A nanobody against a Bacillota DUF1450 domain-containing protein

The starting design was a nanobody (VHH) modelled against the strands, loops and a helical stretch of a DUF1450 domain-containing protein from Bacillota. All structures and binding effects described here were computed, and none was measured.

Target sequence: MKKIKVCKRCSNLDVDKIKIYGKELNYKVKVGCIGKCSRSCPELTDKFVGRLDKQFIICDSQEEFLKQMYELK

Starting nanobody: QVQLVESGGGMVQPGGSLRLSCAASGFTSRILAMSWVRRAPGKGPEWVSTIIISSGSTSYADSVKGRFTISRDNAKNTLYLQMNSLKPEDTALYYCTALADPEDSFDGELETYWGQGTQVTVSS

Residues are numbered sequentially along each chain, not by an antibody scheme. The binder's CDR3 loop faced a basic patch, where Phe106 nestled among target Lys3, Ile4, Lys5, Lys30, Arg51 and Asp53. Binder Asp101 and Asp107 formed salt bridges with target Arg51 and Lys5, respectively, while binder Ser105 and Gly108 made backbone hydrogen bonds to Arg51. Binder Leu32 and Leu110 rested on target Phe56.

Elsewhere, framework Trp47 and CDR2 Thr50 met target Pro42 and Glu43, respectively. Binder Ile52 lay against target Lys47 and Ile58, and binder Ser57 hydrogen-bonded to target Lys47 and Asp60. Every mutation below was in the binder, made on the current lead, meaning the best design up to that point.

Trial 1 changed Ser55 to Asn and Ser105 to Met. Ser55 had grazed target Asp60, and Ser105 had bonded through its backbone to target Arg51. The pair was disfavored by the calculation. No reliable pose emerged, so crowding by the longer methionine was only one possible explanation.

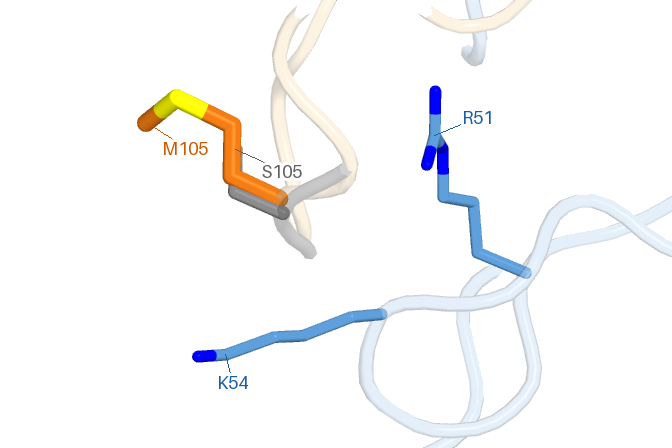
Ser105 to Met is shown near target Arg51 and Lys54, with the old side chain gray, the new one orange and target residues blue. Each close-up shows one of several predicted models, with close polar atoms joined by dashes; only those that persist from model to model count as bonds in the text.

Trial 2 changed Asp104 to Asn, at a CDR3 position that had brushed target Lys54. This was expected to enhance affinity, and the variant became the current lead. Asn104 only skimmed target Arg51 and Lys54, so the contacts did not explain why losing a negative charge beside basic residues helped.

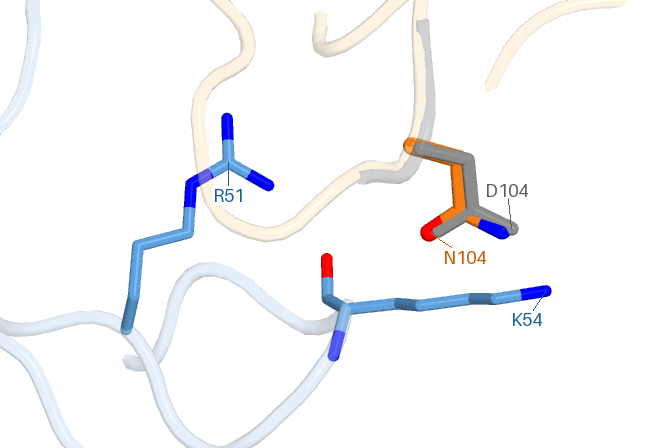
Asp104 to Asn is shown beside target Arg51 and Lys54.

Trial 3 combined Asp101 to Asn with Phe106 to Met, altering the salt bridge partner of target Arg51 and the ring within the basic patch. The variant scored far below the current lead and could not be placed with confidence. Losing the charge pair, the broad aromatic surface or both could have been responsible.

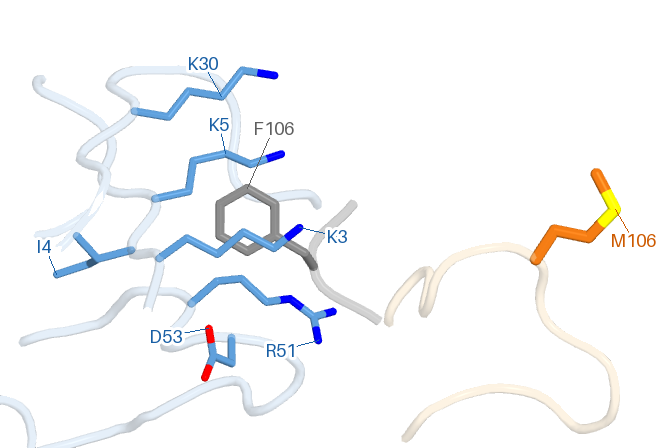
Phe106 to Met is laid onto the earlier pose among target Lys3, Ile4, Lys5, Lys30, Arg51 and Asp53.

Trial 4 changed Glu103 to Asp, where the glutamate had made no lasting target contact. Predicted affinity was about the same, and the current lead stayed. The aspartate also lacked a partner, which probably made the length of this acid unimportant.

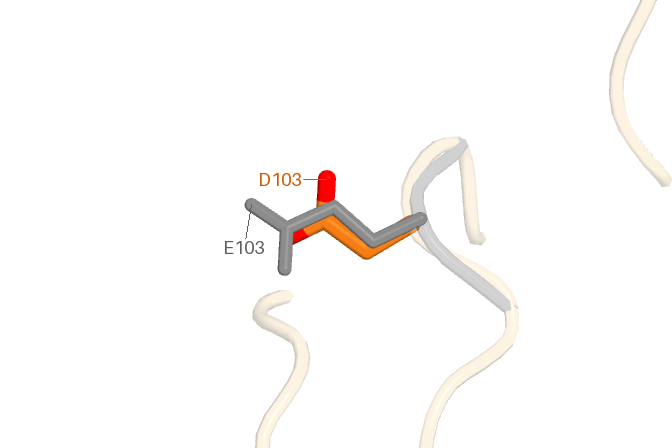
Glu103 to Asp is shown with no target residue near enough to draw.

Trial 5 made three mutations: Arg30 to Ser in CDR1, and Ala100 to Ser and Glu109 to Pro in CDR3. Only Glu109 had reached the target, lightly, at Gly35 and Arg51. The calculation favored the set, which was carried forward. Neither serine engaged the target, Pro109 grazed Arg51, and binder Leu32 lost contact with target Ile58. Proline may have steadied the loop by restricting its backbone, but its contribution was not isolated.

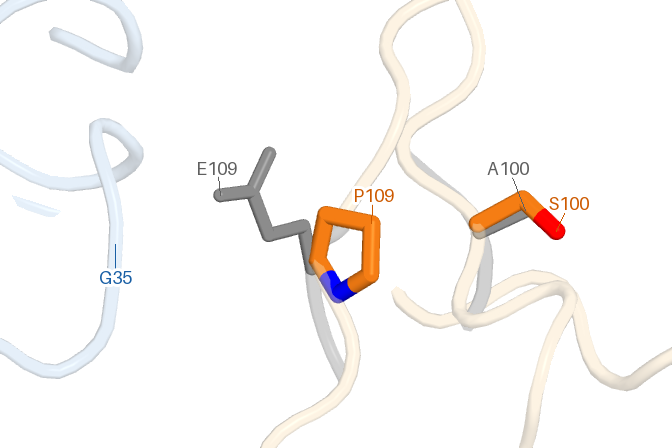
Glu109 to Pro and Ala100 to Ser are shown with target Gly35.

Trial 6 returned Ser100 to Ala and changed Asp107 to Asn. The serine had no regular partner, whereas the aspartate had formed a salt bridge with target Lys5. By the model, this variant was more likely to bind, and it became the current lead. Ala100 made no lasting contact, and Asn107 hydrogen-bonded to Lys5. A neutral amide apparently sufficed there, although either mutation could have supplied the gain.

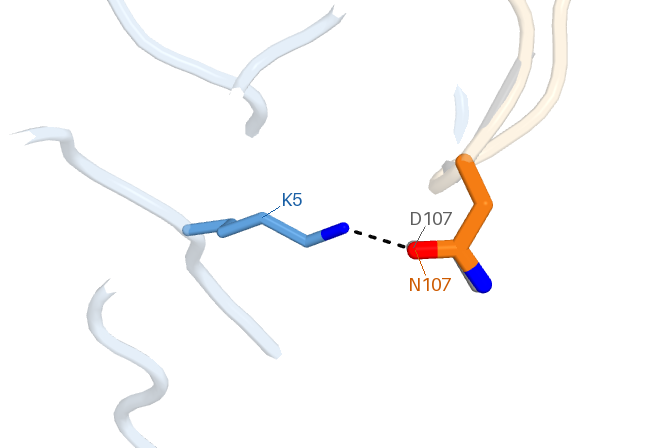
Asp107 to Asn is shown beside target Lys5.

Trial 7 changed Ser54 to Arg in CDR2, where the serine had just reached target Ile58. The variant scored about level with the current lead and was not kept. Arginine brushed target Gln55, Ile57 and Gln68, probably too loosely to matter.

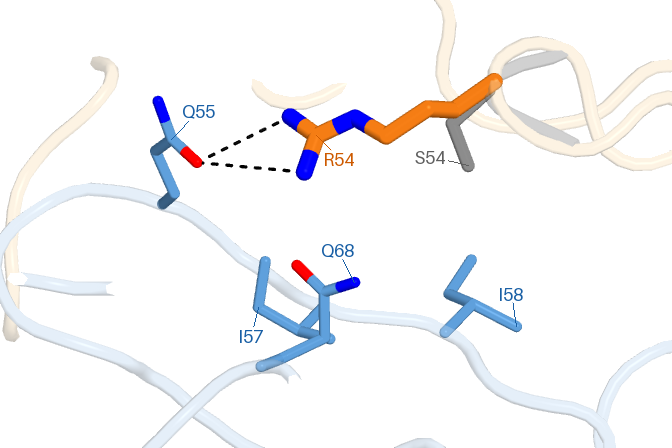
Ser54 to Arg is shown with target Gln55, Ile57, Ile58 and Gln68.

Trial 8 paired Asn104 to Glu with Leu110 to Glu. Asn104 had skimmed target Arg51, Lys54 and Gln55, while Leu110 had pressed against target Lys36 and Phe56. The pair was expected to reduce affinity sharply. There was no dependable pose, but a carboxylate is costly to strip of water and probably suited the phenyl ring poorly. Restoring an acid at position 104 may also have hurt.

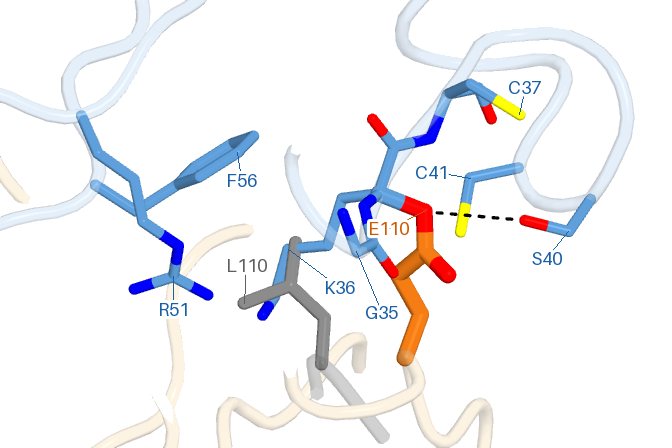
Leu110 to Glu is shown with target residues including Lys36, Arg51 and Phe56.

Trial 9 changed Ser57 to Leu and Gly108 to Thr. These residues had hydrogen-bonded to target Asp60 and Arg51, respectively. The calculation strongly disfavored the result. Leu57 lay against Asp60 without the hydrogen bond, Thr108 kept the backbone bond, and binder Ile52 lost contact with target Lys47. A greasy group beside an acid, or a branched residue where the loop needed glycine's flexibility, could explain the drop.

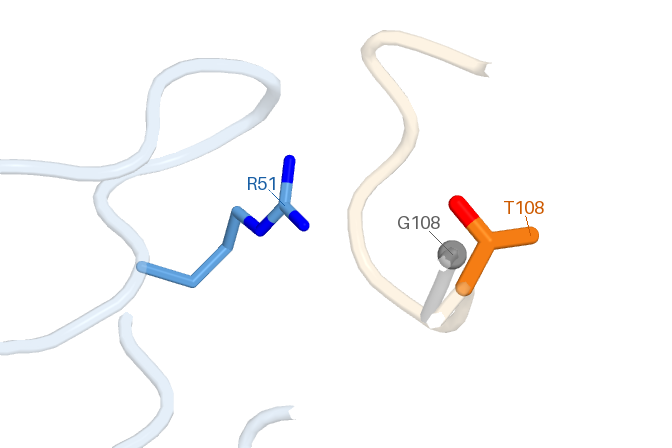
Gly108 to Thr is shown beside target Arg51.

Trial 10 combined Leu32 to Lys, Ser57 to Val and Leu99 to Thr. The leucines had rested on target Phe56 and Leu44, respectively, and the serine had bonded to target Asp60. The model judged binding far less likely and gave no trustworthy pose. Polarity was plausibly mismatched both ways, with polar groups facing nonpolar partners and valine facing an acid.

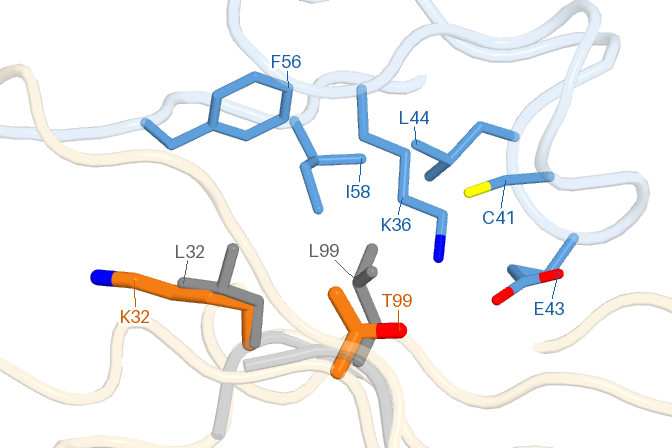
Leu99 to Thr and Leu32 to Lys are laid onto the earlier pose near target residues including Leu44, Phe56 and Ile58.

Trial 11 changed Leu99 to Glu and Asn107 to Asp, replacing the partners of target Leu44 and Lys5. The variant scored far below the current lead, and its placement was uncertain. Because earlier leads had tolerated Asp107, the charge beside nonpolar Leu44 was the likelier cause, though it was not tested alone.

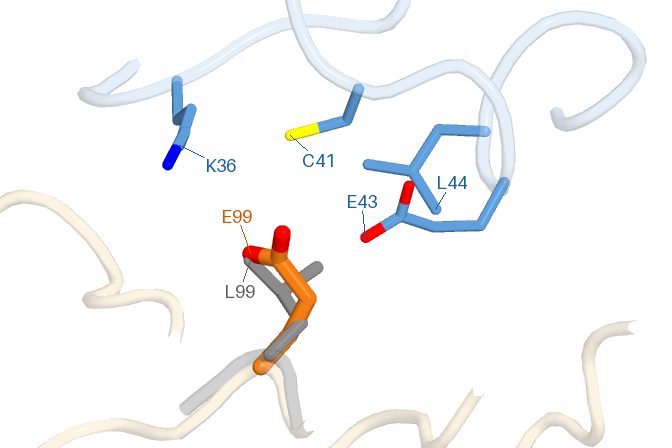
Leu99 to Glu is laid onto the earlier pose near target Lys36, Cys41, Glu43 and Leu44.

Trial 12 changed Leu99 to Val and Asn104 to Gly. The leucine had leaned on target Leu44, and the asparagine had lightly met target Arg51, Lys54 and Gln55. A large reduction in affinity was predicted. Val99 contacted target Cys41 and Glu43 instead of Leu44, while Gly104 still grazed Arg51 and Lys54. Valine may have been too short, or glycine may have loosened the loop.

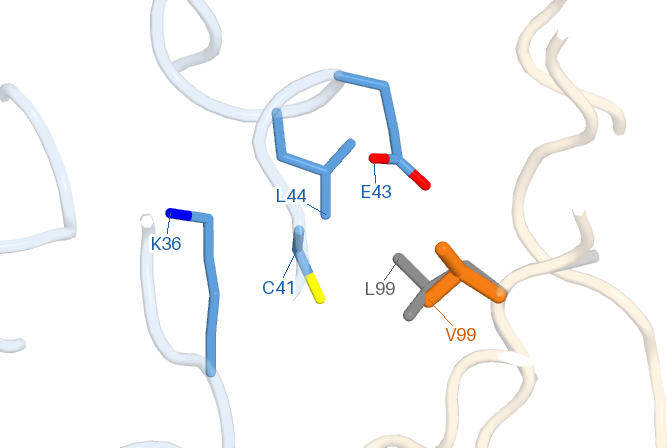
Leu99 to Val is shown with target Lys36, Cys41, Glu43 and Leu44.

Trial 13 combined Ser57 to Pro, Gly108 to Lys and Leu110 to Phe. The first two had bonded to target Asp60 and Arg51, and the leucine had sat against target Lys36 and Phe56. The set was heavily disfavored by the calculation, with no convincing pose. The missing hydroxyl, a positive charge near Arg51 and the bulkier ring were all possible causes.

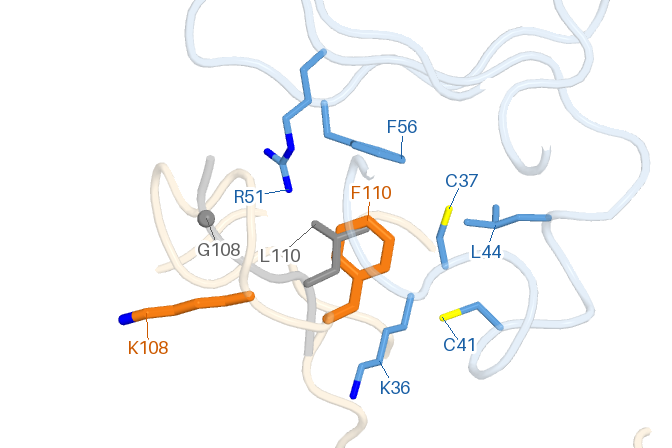
Leu110 to Phe and Gly108 to Lys are shown with target residues including Lys36, Arg51 and Phe56.

Trial 14 changed Pro109 to Asn, where proline had brushed target Gly35 and Arg51. Expected affinity hardly moved, so proline stayed. Asparagine made the same faint contacts, and binder Trp47 lost contact with target Glu43. Proline's rigidity therefore seemed dispensable in this design.

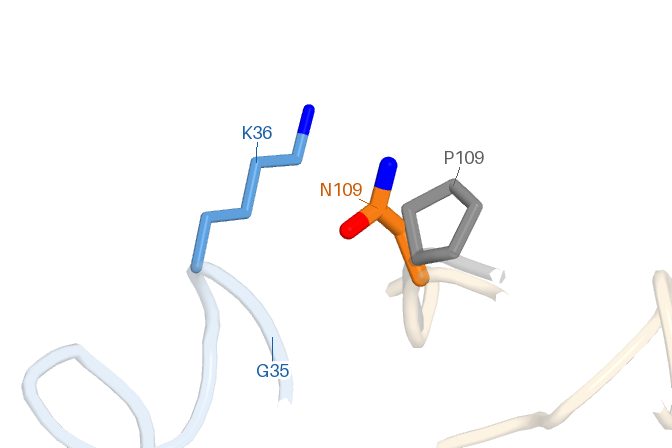
Pro109 to Asn is shown near target Gly35 and Lys36.

Trial 15 changed Ser30 to Arg, Pro109 to Glu and Thr112 to Arg. Ser30 had no stable partner, Pro109 had grazed target Gly35 and Arg51, and Thr112 had hydrogen-bonded to target Lys36. The calculation showed no clear preference, and the current lead remained. Arg30 stayed unengaged and Glu109 settled against Gly35. Arg112 bonded to the backbone of target Ser40 and formed a salt bridge with target Glu43. These contacts may merely have offset the lost Lys36 bond or the two reversions.

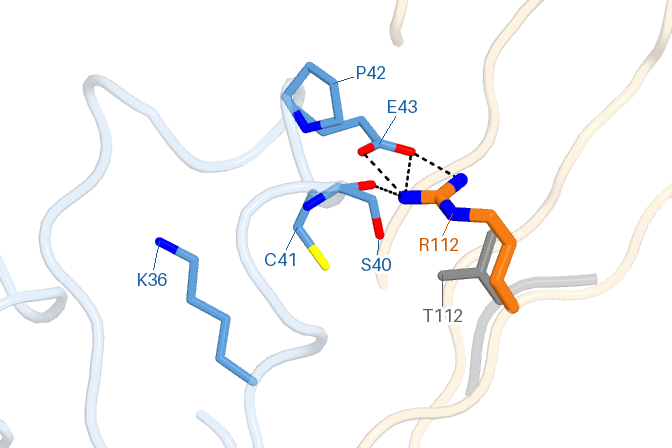
Thr112 to Arg is shown with target Lys36, Ser40, Cys41, Pro42 and Glu43.

Trial 16 changed Leu32 to Ser and Asp101 to Leu, which had respectively rested on target Phe56 and paired with target Arg51. By the model, the variant was much less likely to bind. Ser32 still touched Phe56 and bonded to its backbone, while Leu101 lay against target Lys54, Gln55 and Phe56. Binder Leu99 traded target Leu44 for Phe56, and binder Phe106 gained a backbone bond to Arg51. Binder Ile52 and Asn107 lost their contacts with target Lys47 and Lys5. The new packing apparently could not repay these losses and the missing salt bridge.

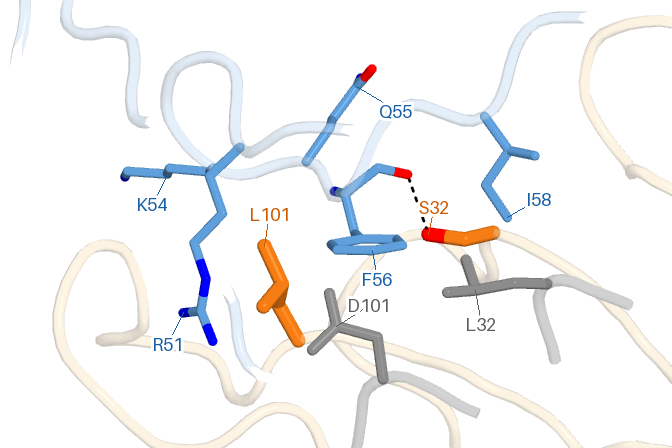
Asp101 to Leu and Leu32 to Ser are shown with target Arg51, Lys54, Gln55, Phe56 and Ile58.

The best design overall came from trial 6 and carried Arg30 to Ser, Asp104 to Asn, Asp107 to Asn and Glu109 to Pro. It scored far above the start, with a confidently predicted interface.

Final nanobody: QVQLVESGGGMVQPGGSLRLSCAASGFTSSILAMSWVRRAPGKGPEWVSTIIISSGSTSYADSVKGRFTISRDNAKNTLYLQMNSLKPEDTALYYCTALADPENSFNGPLETYWGQGTQVTVSS

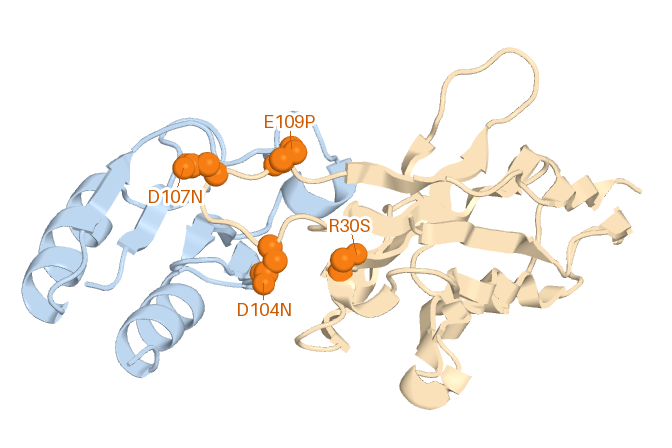
The final complex is shown with the target pale blue, the binder pale orange and side chains that differ from the start as orange spheres.

The predictions favored a binder that held target Arg51 with an acid at position 101 and backbone bonds from Ser105 and Gly108, with aromatic Phe106 in the basic patch. They favored leucines at binder positions 32 and 110 against target Phe56, leucine at 99 against target Leu44, and a small hydrogen-bonding residue at 57 beside target Asp60. These preferences were inferred from combined mutations, and the packing by binder Trp47, Thr50 and Ile52 was never tested by mutating them.

The target's basic surface did not call for acids everywhere. Neutral asparagine was favored at binder position 104 and fitted at 107, while positions 54, 103 and 109 tolerated the substitutions tried. The combinations to avoid, by these predictions, were those that charged, shortened or enlarged the interface leucines, replaced Ser57 or Gly108 with larger residues, or gave up Asp101 or Phe106.